# Mutating a minibinder against an AraC effector-binding domain

The target is an AraC effector-binding domain-containing protein from Tessaracoccus.

Target sequence: MSDTLISSDAGWPEPALLEGEAIPTAVVRHDGVTVADLRDLFDSAYSKVALALGAQSNPPAGPAIAVYEGDVASTFSIEIGFPVDTALADPQDDIVGSELPPGPLAALTHIGPYDRLPDAWASLMGWLSTEGHTPGRRFGEIYVSEPGPDADPERLRTDLFVTLA

Starting binder: SSKYDEALDQLRDLVEEYFDDEELKEELIDMLDEAKEEGDEETQRYVILYPIHILIYYIIRKNR

A model of the two together, with the target as the first chain:
């Protein structure tokens, strides 16, 4: 499995293991948050990151991403932003350099509306259990095709990933 | 009680405050309440993801 996150045009219609390298990102990062915070965190993040990247002539190199670390039942960390071609060296306006994690990862592509993403997550996690893998602490979503006024929700692509313990 | 009790309560409050569509709001609140009262932890984890992903959809759609 030589594919990396971001680089696969076809994605992973069935759960798959990936061994690729980390991919640099620019994100806002929040530690010690709960699900109660998520609306406000997402609402401001992507425009803030895109503005900062534009000011540095380092525009987003791919789709919007979110990376979680920890347990959604409790407190966790979240990073919200975009992949970049040039890793950020220094923080700027609350934007920091981070990464989509390297392999080993498990990944699955969901084609369809976002309200069916819980089914896709259940499939990926069930597959890990069946294959004898323990999920790690980091997981995320890549919103490969973005919703728009003319977009067919049944054709939206979201890639899911989780690190392995 | 489960480890998801607080997260379920938090999401219930968010759905009440954020969602404008009364039919959707009612459906999500019923789903969260049922999961809290009767669900095992796996079901509760699954149910928490619904309002989160609907919110993410609307935020990304609005910003793009």
């Amino acid at each position: 499995m030589s594919d990396t996150l971001i680089s696969s045009d076809a994605g992973w219609p069935e759960p798959a293991l990936l061994e690729g390298e980390a991919i640099p990102t620019a994100v806002v990062r929040h530690d010690g948050v709960t699900v109660a915070d998520l609306r406000d965190l997402f609402d401001s993040a992507y425009s803030k990151v895109a503005l900062a990247l534009g000011a540095q002539s380092n525009p987003p190199a791919g789709p919007a991403i979110a990376v979680y670390e920890g347990d959604v039942a409790s407190t966790f960390s979240i990073e919200i932003g975009f992949p970049v071609d040039t890793a950020l060296a220094d923080p700027q306006d609350d934007i920091v350099g981070s990464e989509l994690p390297p392999g080993p990862l498990a990944a699955l592509t969901h084609i369809g509306p976002y309200d069916r993403l819980p089914d896709a997550w259940a499939s990926l996690m069930g597959w890990l259990s069946t294959e004898g893998h323990t999920p790690g602490r980091r997981f995320g979503e890549i919103y490969v095709s973005e919703p728009g006024p003319d977009a067919d929700p049944e054709r939206l692509r979201t890639d899911l990933f989780v690190t392995l313990a | 009680s489960s480890k998801y009790d607080e997260a379920l309560d938090q999401l219930r409050d968010l759905v009440e405050e954020y969602f404008d569509d009364e039919e959707l709001k009612e459906e999500l609140i019923d789903m969260l309440d049922e999961a809290k009262e009767e669900g095992d932890e796996e079901t509760q984890r699954y149910v928490i993801l619904y309002p989160i992903h609907i919110l993410i959809y609307y935020i990304i759609r609005k910003n793009r």

All structures and outcomes here come from computation, not from experiment.

## Trial 1: Y18I and L49A

Could Y18I and L49A cost the binder some of its predicted grip?

Prediction: Yes, the grip loosens greatly, so the starting design remains the incumbent, the best so far and the base for the next trial. Binder Tyr18 and Leu49 originally meet target Arg39 and Pro118, respectively. Smaller side chains may cover these less well, but the variant cannot be placed reliably.

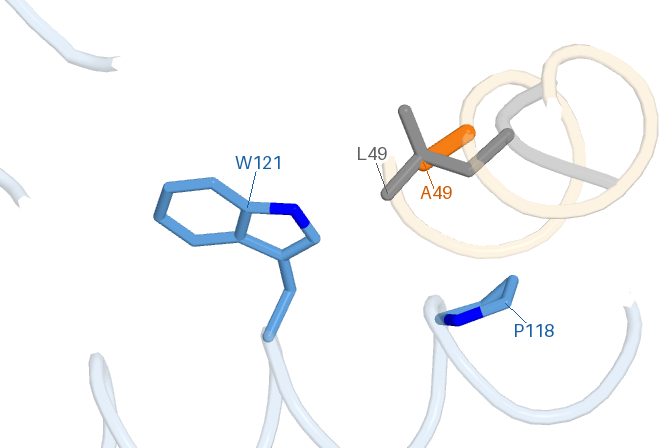
L49A overlaid on the incumbent's pose near target Pro118 and Trp121, with the old side chain gray, the new one orange and target residues blue. Here and below, any dashes link polar atoms that lie close in one sampled model; the text follows the consensus of the predictions, so the two can differ.

## Trial 2: Q10E and R61M

With Q10E and R61M, would the modelled complex be more or less stable?

Prediction: Much less stable. In the incumbent, binder Gln10 touches target Ala36 and binder Arg61 touches target Pro147. Both mutations make the binder more negative, which may suit this acidic target poorly, though no dependable pose shows it.

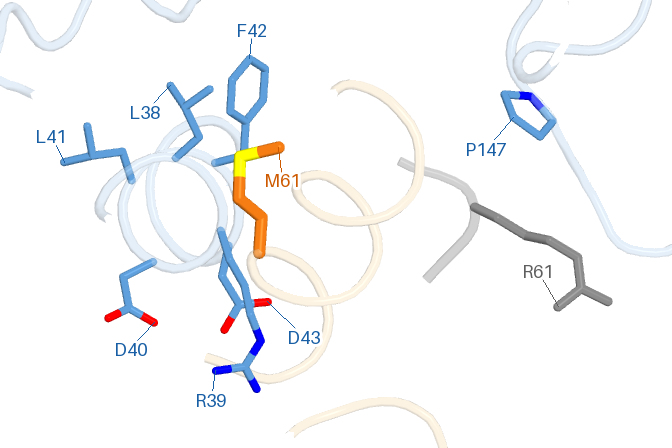
R61M overlaid on the incumbent's pose, with target Arg39, Asp43 and Pro147.

## Trial 3: L14D and R64W

How do L14D and R64W affect computed affinity?

Prediction: Affinity drops sharply. Aspartate puts a charge where binder Leu14 covers target Ala36, and tryptophan cannot keep binder Arg64's salt bridge to target Glu146. Either could matter, and the new contacts are uncertain.

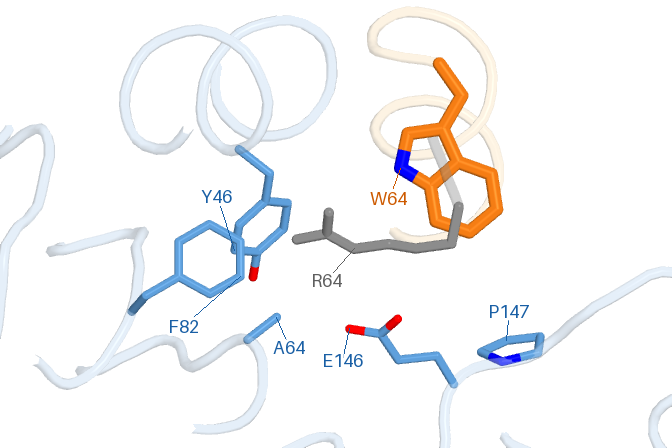
R64W overlaid on the incumbent's pose near target Phe82 and Glu146.

## Trial 4: L28V and I60L

Where does the L28V and I60L variant land relative to the incumbent?

Prediction: Far above it, and both mutations carry forward. On the binder's third helix, Leu60 keeps isoleucine's contacts with target Tyr46, Tyr143 and Pro147 and adds Tyr114. Branching farther from the backbone may fit this aromatic patch better. Binder position 28 has no lasting target contact before or after, but could contribute indirectly.

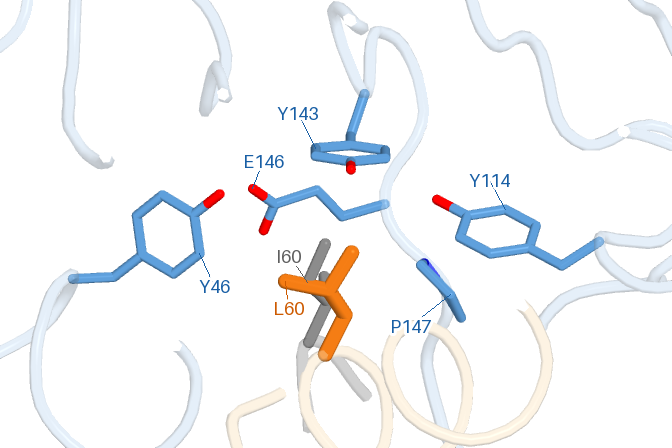
I60L among target Tyr46, Tyr114, Tyr143 and Pro147.

## Trial 5: K3F and A7L

Suppose K3F and A7L were present. Would we expect a poorer binder?

Prediction: Yes, a much poorer one, with no trustworthy pose. Phenylalanine cannot replace binder Lys3's salt bridge to target Asp71, and leucine may crowd the spot where binder Ala7 meets target Ala73.

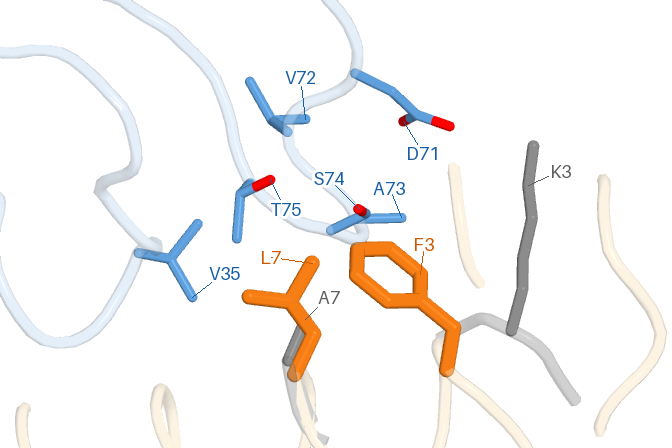
K3F and A7L overlaid on the incumbent's pose near target Asp71 and Ala73.

## Trial 6: I54V and R64Q

Could I54V and R64Q weaken the modelled grip?

Prediction: Yes, the grip loosens. Binder Ile54 rests against target Asp115, which the shorter valine only grazes. Binder Gln64 lies along target Gly148 and Pro149, without arginine's salt bridge to Glu146. Both losses plausibly contribute.

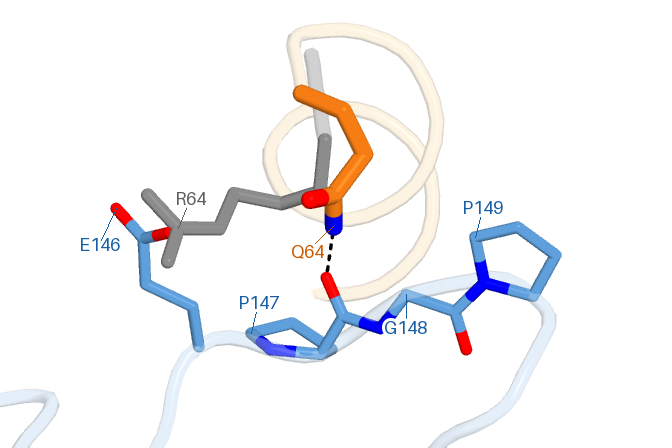
R64Q beside target Glu146, Gly148 and Pro149.

## Trial 7: H53K and R64V

If H53K and R64V went in, would the computed complex gain or lose stability?

Prediction: It loses a great deal, and its geometry becomes uncertain. Binder His53 sits against target Tyr114 and Leu117 and hydrogen-bonds to Glu141, a combination flexible lysine may not reproduce. Valine also cannot pair with target Glu146.

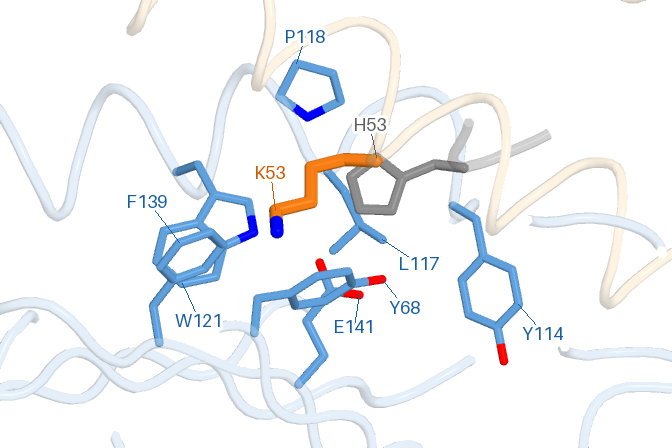
H53K near target Tyr114, Leu117 and Glu141.

## Trial 8: I48V and L60I

What do I48V and L60I do to predicted affinity?

Prediction: Affinity falls steeply. Binder Ile48 only brushes target Val72, so reverting Leu60, which reaches target Tyr114, seems the likelier cause. Yet this variant lacks a reliable pose while the starting design accommodates Ile60, so I48V may matter too.

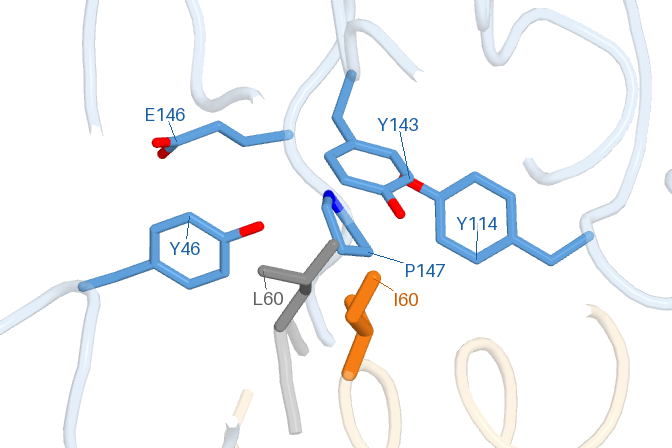
L60I near target Tyr46, Tyr114 and Tyr143.

## Trial 9: Q10H and L60T

Where do Q10H and L60T place the design against the incumbent?

Prediction: Far below it. Small, polar threonine probably cannot fill binder Leu60's place among the target's tyrosines, and histidine may disturb binder Gln10's fit against target Val35 and Ala36. The modelled complex is too uncertain to settle this.

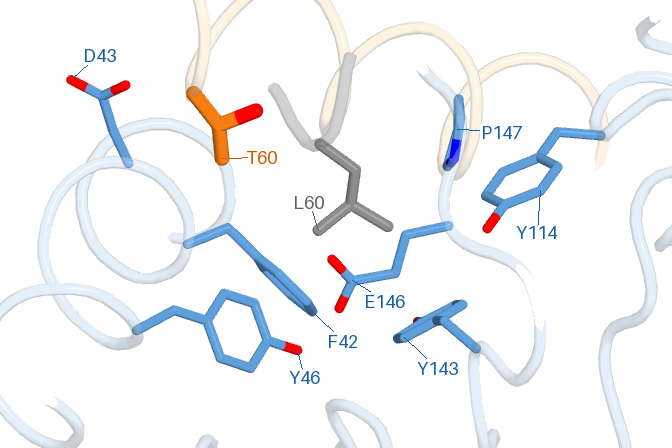
L60T overlaid on the incumbent's pose near target Tyr46, Tyr114 and Tyr143.

## Trial 10: L14F and Y50S

Suppose the binder carried L14F and Y50S. Would predicted binding suffer?

Prediction: Yes, severely, and no clear arrangement emerges. Phenylalanine may be too bulky where binder Leu14 meets target Ala36, while serine removes the binder Tyr50 ring that lies against target Asp115.

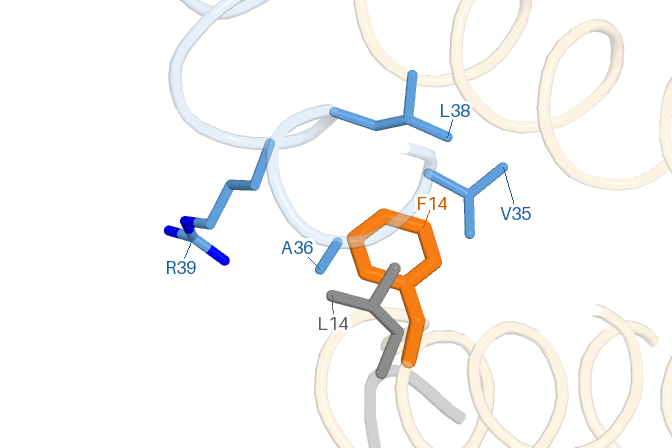
L14F near target Val35, Ala36 and Arg39.

## Trial 11: L49W and L60M

Could L49W and L60M cost the binder some computed grip?

Prediction: No, the grip tightens, and this variant becomes the incumbent. Where binder Leu49 touches target Pro118, Trp49 instead reaches target Tyr68, Val72 and Phe139, suggesting that its broad ring fills available hydrophobic space. Binder Met60 keeps target Tyr114, Tyr143 and Pro147 but loses Tyr46, and binder His53 gains target Pro118. Neither mutation can take sole credit.

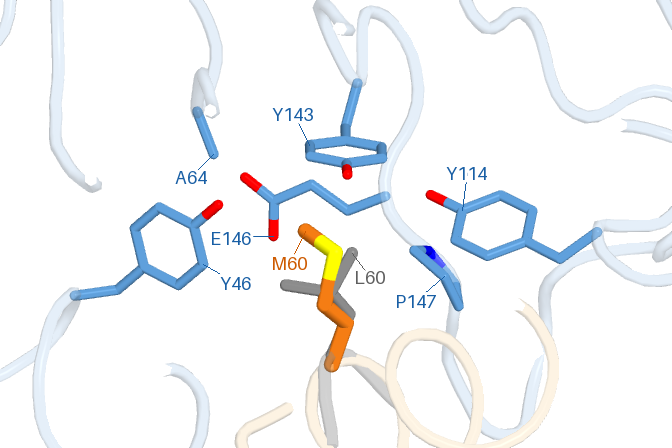
L60M among target Tyr46, Tyr114, Tyr143 and Pro147.

## Trial 12: Y4H and W49F

Would Y4H and W49F make the modelled complex more or less stable?

Prediction: Much less stable. Binder Phe49 keeps target Val72 and Phe139 and gains Pro118 and Trp121, but loses Tyr68, perhaps for lack of reach. Binder His4 still meets target Ala73, although neighbouring Lys3 loses its salt bridge to target Asp71.

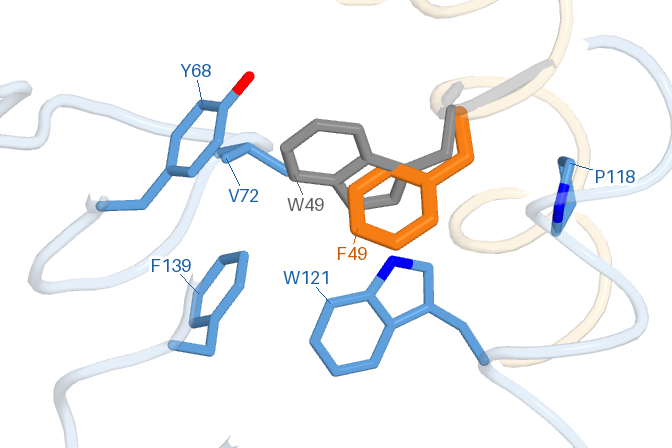
W49F among target Tyr68, Val72, Trp121 and Phe139.

## Trial 13: Y18I and I56N

How does computed affinity respond to Y18I and I56N?

Prediction: It decreases greatly. Binder Ile18 still touches target Arg39. Binder Asn56 loses target Tyr114 while forming hydrogen bonds to target Tyr46 and Tyr143, which may not repay the cost of burying a polar amide. The binder's own Tyr46 also loses its hydrogen bond to target Asp119.

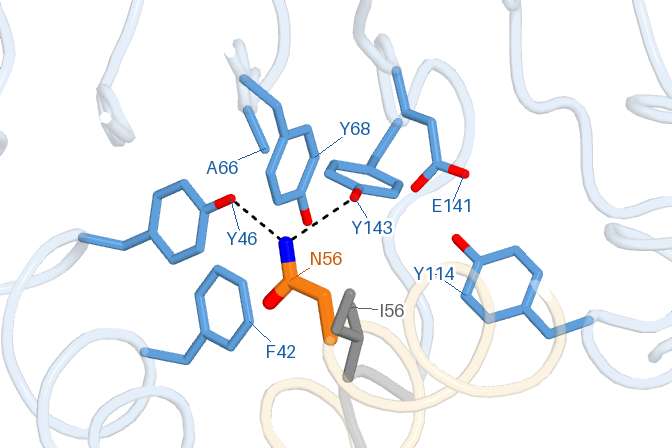
I56N among target Phe42, Tyr46, Tyr114 and Tyr143.

## Trial 14: Y4I and I56M

Where does the Y4I and I56M variant stand against the incumbent?

Prediction: Below it. Binder Met56 retains target Phe42, Tyr114 and Tyr143. The cost may lie nearer the binder's N-terminus, where Ile4 scarcely reaches target Ala73 and Lys3 loses its salt bridge to target Asp71, though binder Arg45 takes over that pairing.

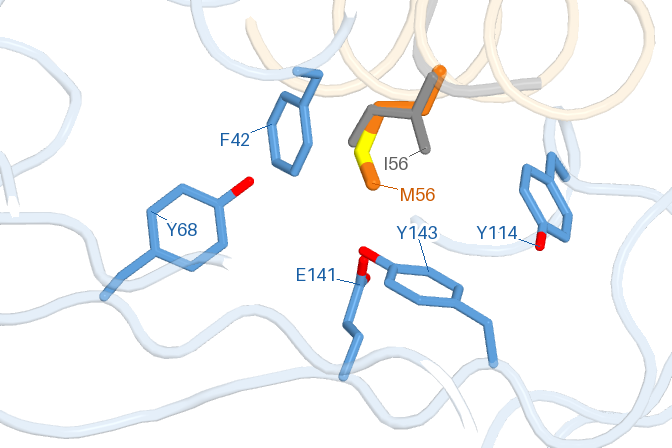
I56M among target Phe42, Tyr114 and Tyr143.

## Trial 15: L14Y and Y18K

Given L14Y and Y18K, would we expect a poorer binder?

Prediction: Yes, a far poorer one. Binder position 14 shifts from target Ala36 to Arg39, which Lys18 hardly touches, possibly because like charges repel. Binder Gln10 also loses target Val35 and Ala36, and binder Met60 loses target Tyr114.

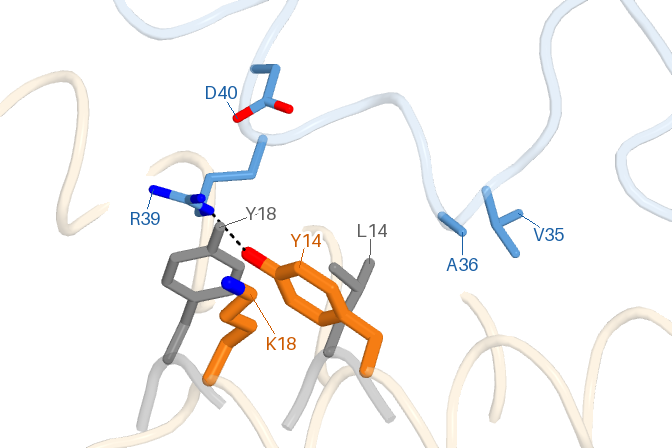
L14Y and Y18K near target Ala36 and Arg39.

## Trial 16: I59H and R64H

Could I59H and R64H loosen the predicted grip?

Prediction: Yes, it loosens. Binder His59 trades target Arg39 for Tyr46, and the new histidines hydrogen-bond to the target backbone at Phe42 and Pro147. That apparently fails to offset losing the salt bridge to target Glu146 and some packing against target Val35, Tyr114 and Asp115.

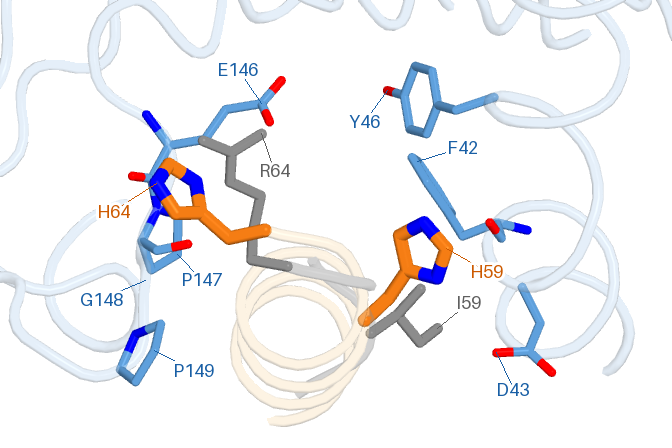
I59H and R64H with target Phe42, Asp43, Glu146 and Pro147.

## Trial 17: L14F and I56F

With L14F and I56F, would the computed complex be more or less stable?

Prediction: Far less stable, with no credible pose. Binder Leu14 already meets target Ala36, and binder Ile56 nestles among target Phe42, Tyr114 and Tyr143, so larger rings may overfill either site.

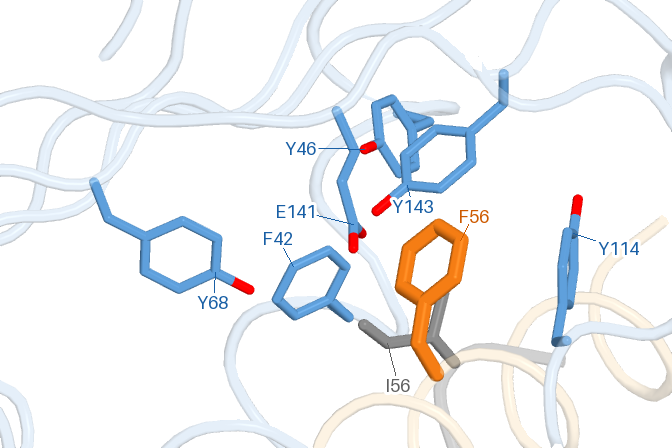
I56F near target Phe42, Tyr114 and Tyr143.

## Trial 18: Y4L and L24K

What effect do Y4L and L24K have on modelled affinity?

Prediction: None discernible, so the incumbent stays. Unlike leucine, binder Lys24 reaches the target, forming a salt bridge with Asp115. Binder Leu4 only skims target Ala73, and target Asp71 switches from binder Lys3 to Arg45. Gains and losses may cancel.

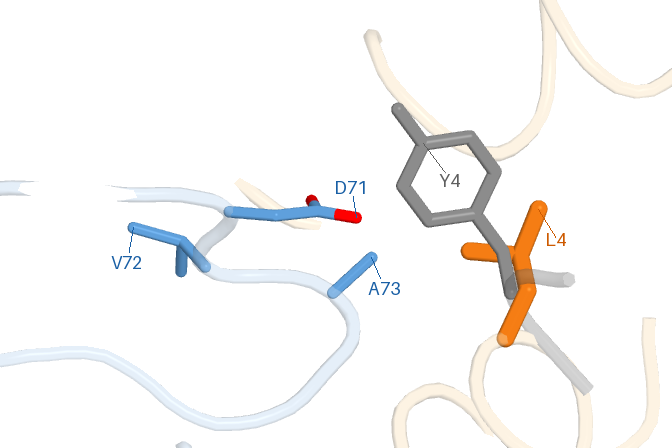
Y4L beside target Asp71, Val72 and Ala73.

## Trial 19: I48V and L55K

Where does the I48V and L55K variant land relative to the incumbent?

Prediction: Far below it, with its placement unresolved. Binder Ile48 and Leu55 touch the target only lightly, so lost contacts explain little. Lys55 might repel nearby target Arg39, or the mutations might unsettle the binder's fold.

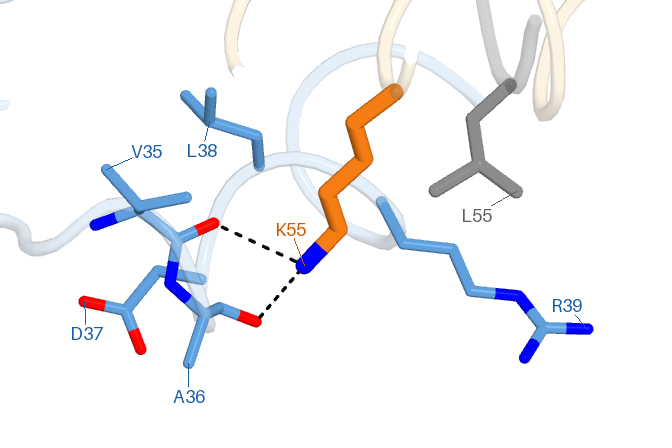
L55K near target Leu38 and Arg39.

## The resulting design

The best design overall comes from trial 11. It differs from the start by L28V, L49W and I60M, is predicted to bind far better, and has a confidently modelled interface.

Final binder: SSKYDEALDQLRDLVEEYFDDEELKEEVIDMLDEAKEEGDEETQRYVIWYPIHILIYYIMRKNR

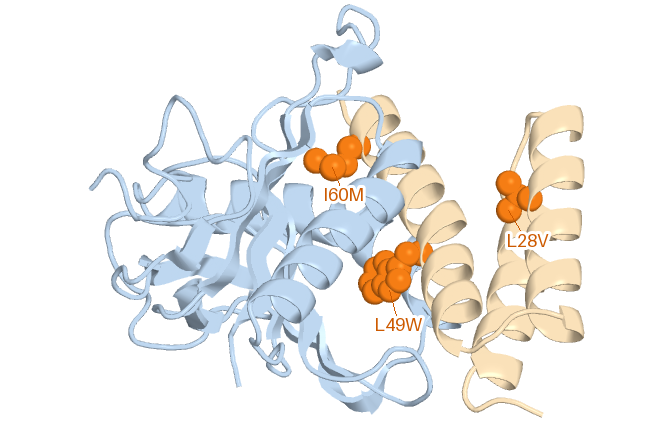
The final complex, with the target pale blue, the binder pale orange and the L28V, L49W and I60M side chains as orange spheres.

## What this target wants from a binder

Because mutations come in pairs, preferences at single positions are inferences. The predictions favor an interface carried by the binder's third helix: tryptophan at 49 reaching target Tyr68 and Phe139, isoleucine at 56 against target Phe42, Tyr114 and Tyr143, and methionine or leucine at 60 beside those same tyrosines. Binder Ile52 and Ile59 extend this hydrophobic face, while Gln10, Leu11, Leu14 and Tyr18 on the first helix cover target Val35, Ala36 and Arg39.

They also favor keeping the polar links from binder Lys3, Tyr46, His53, Lys62 and Arg64 to target Asp71, Asp119, Glu141, Asp43 and Glu146, respectively. In the binder, they disfavor shrinking position 49, polar or aromatic residues at 56, branching next to the backbone at 60, aspartate or rings at 14, lysine near target Arg39, and giving up Arg64.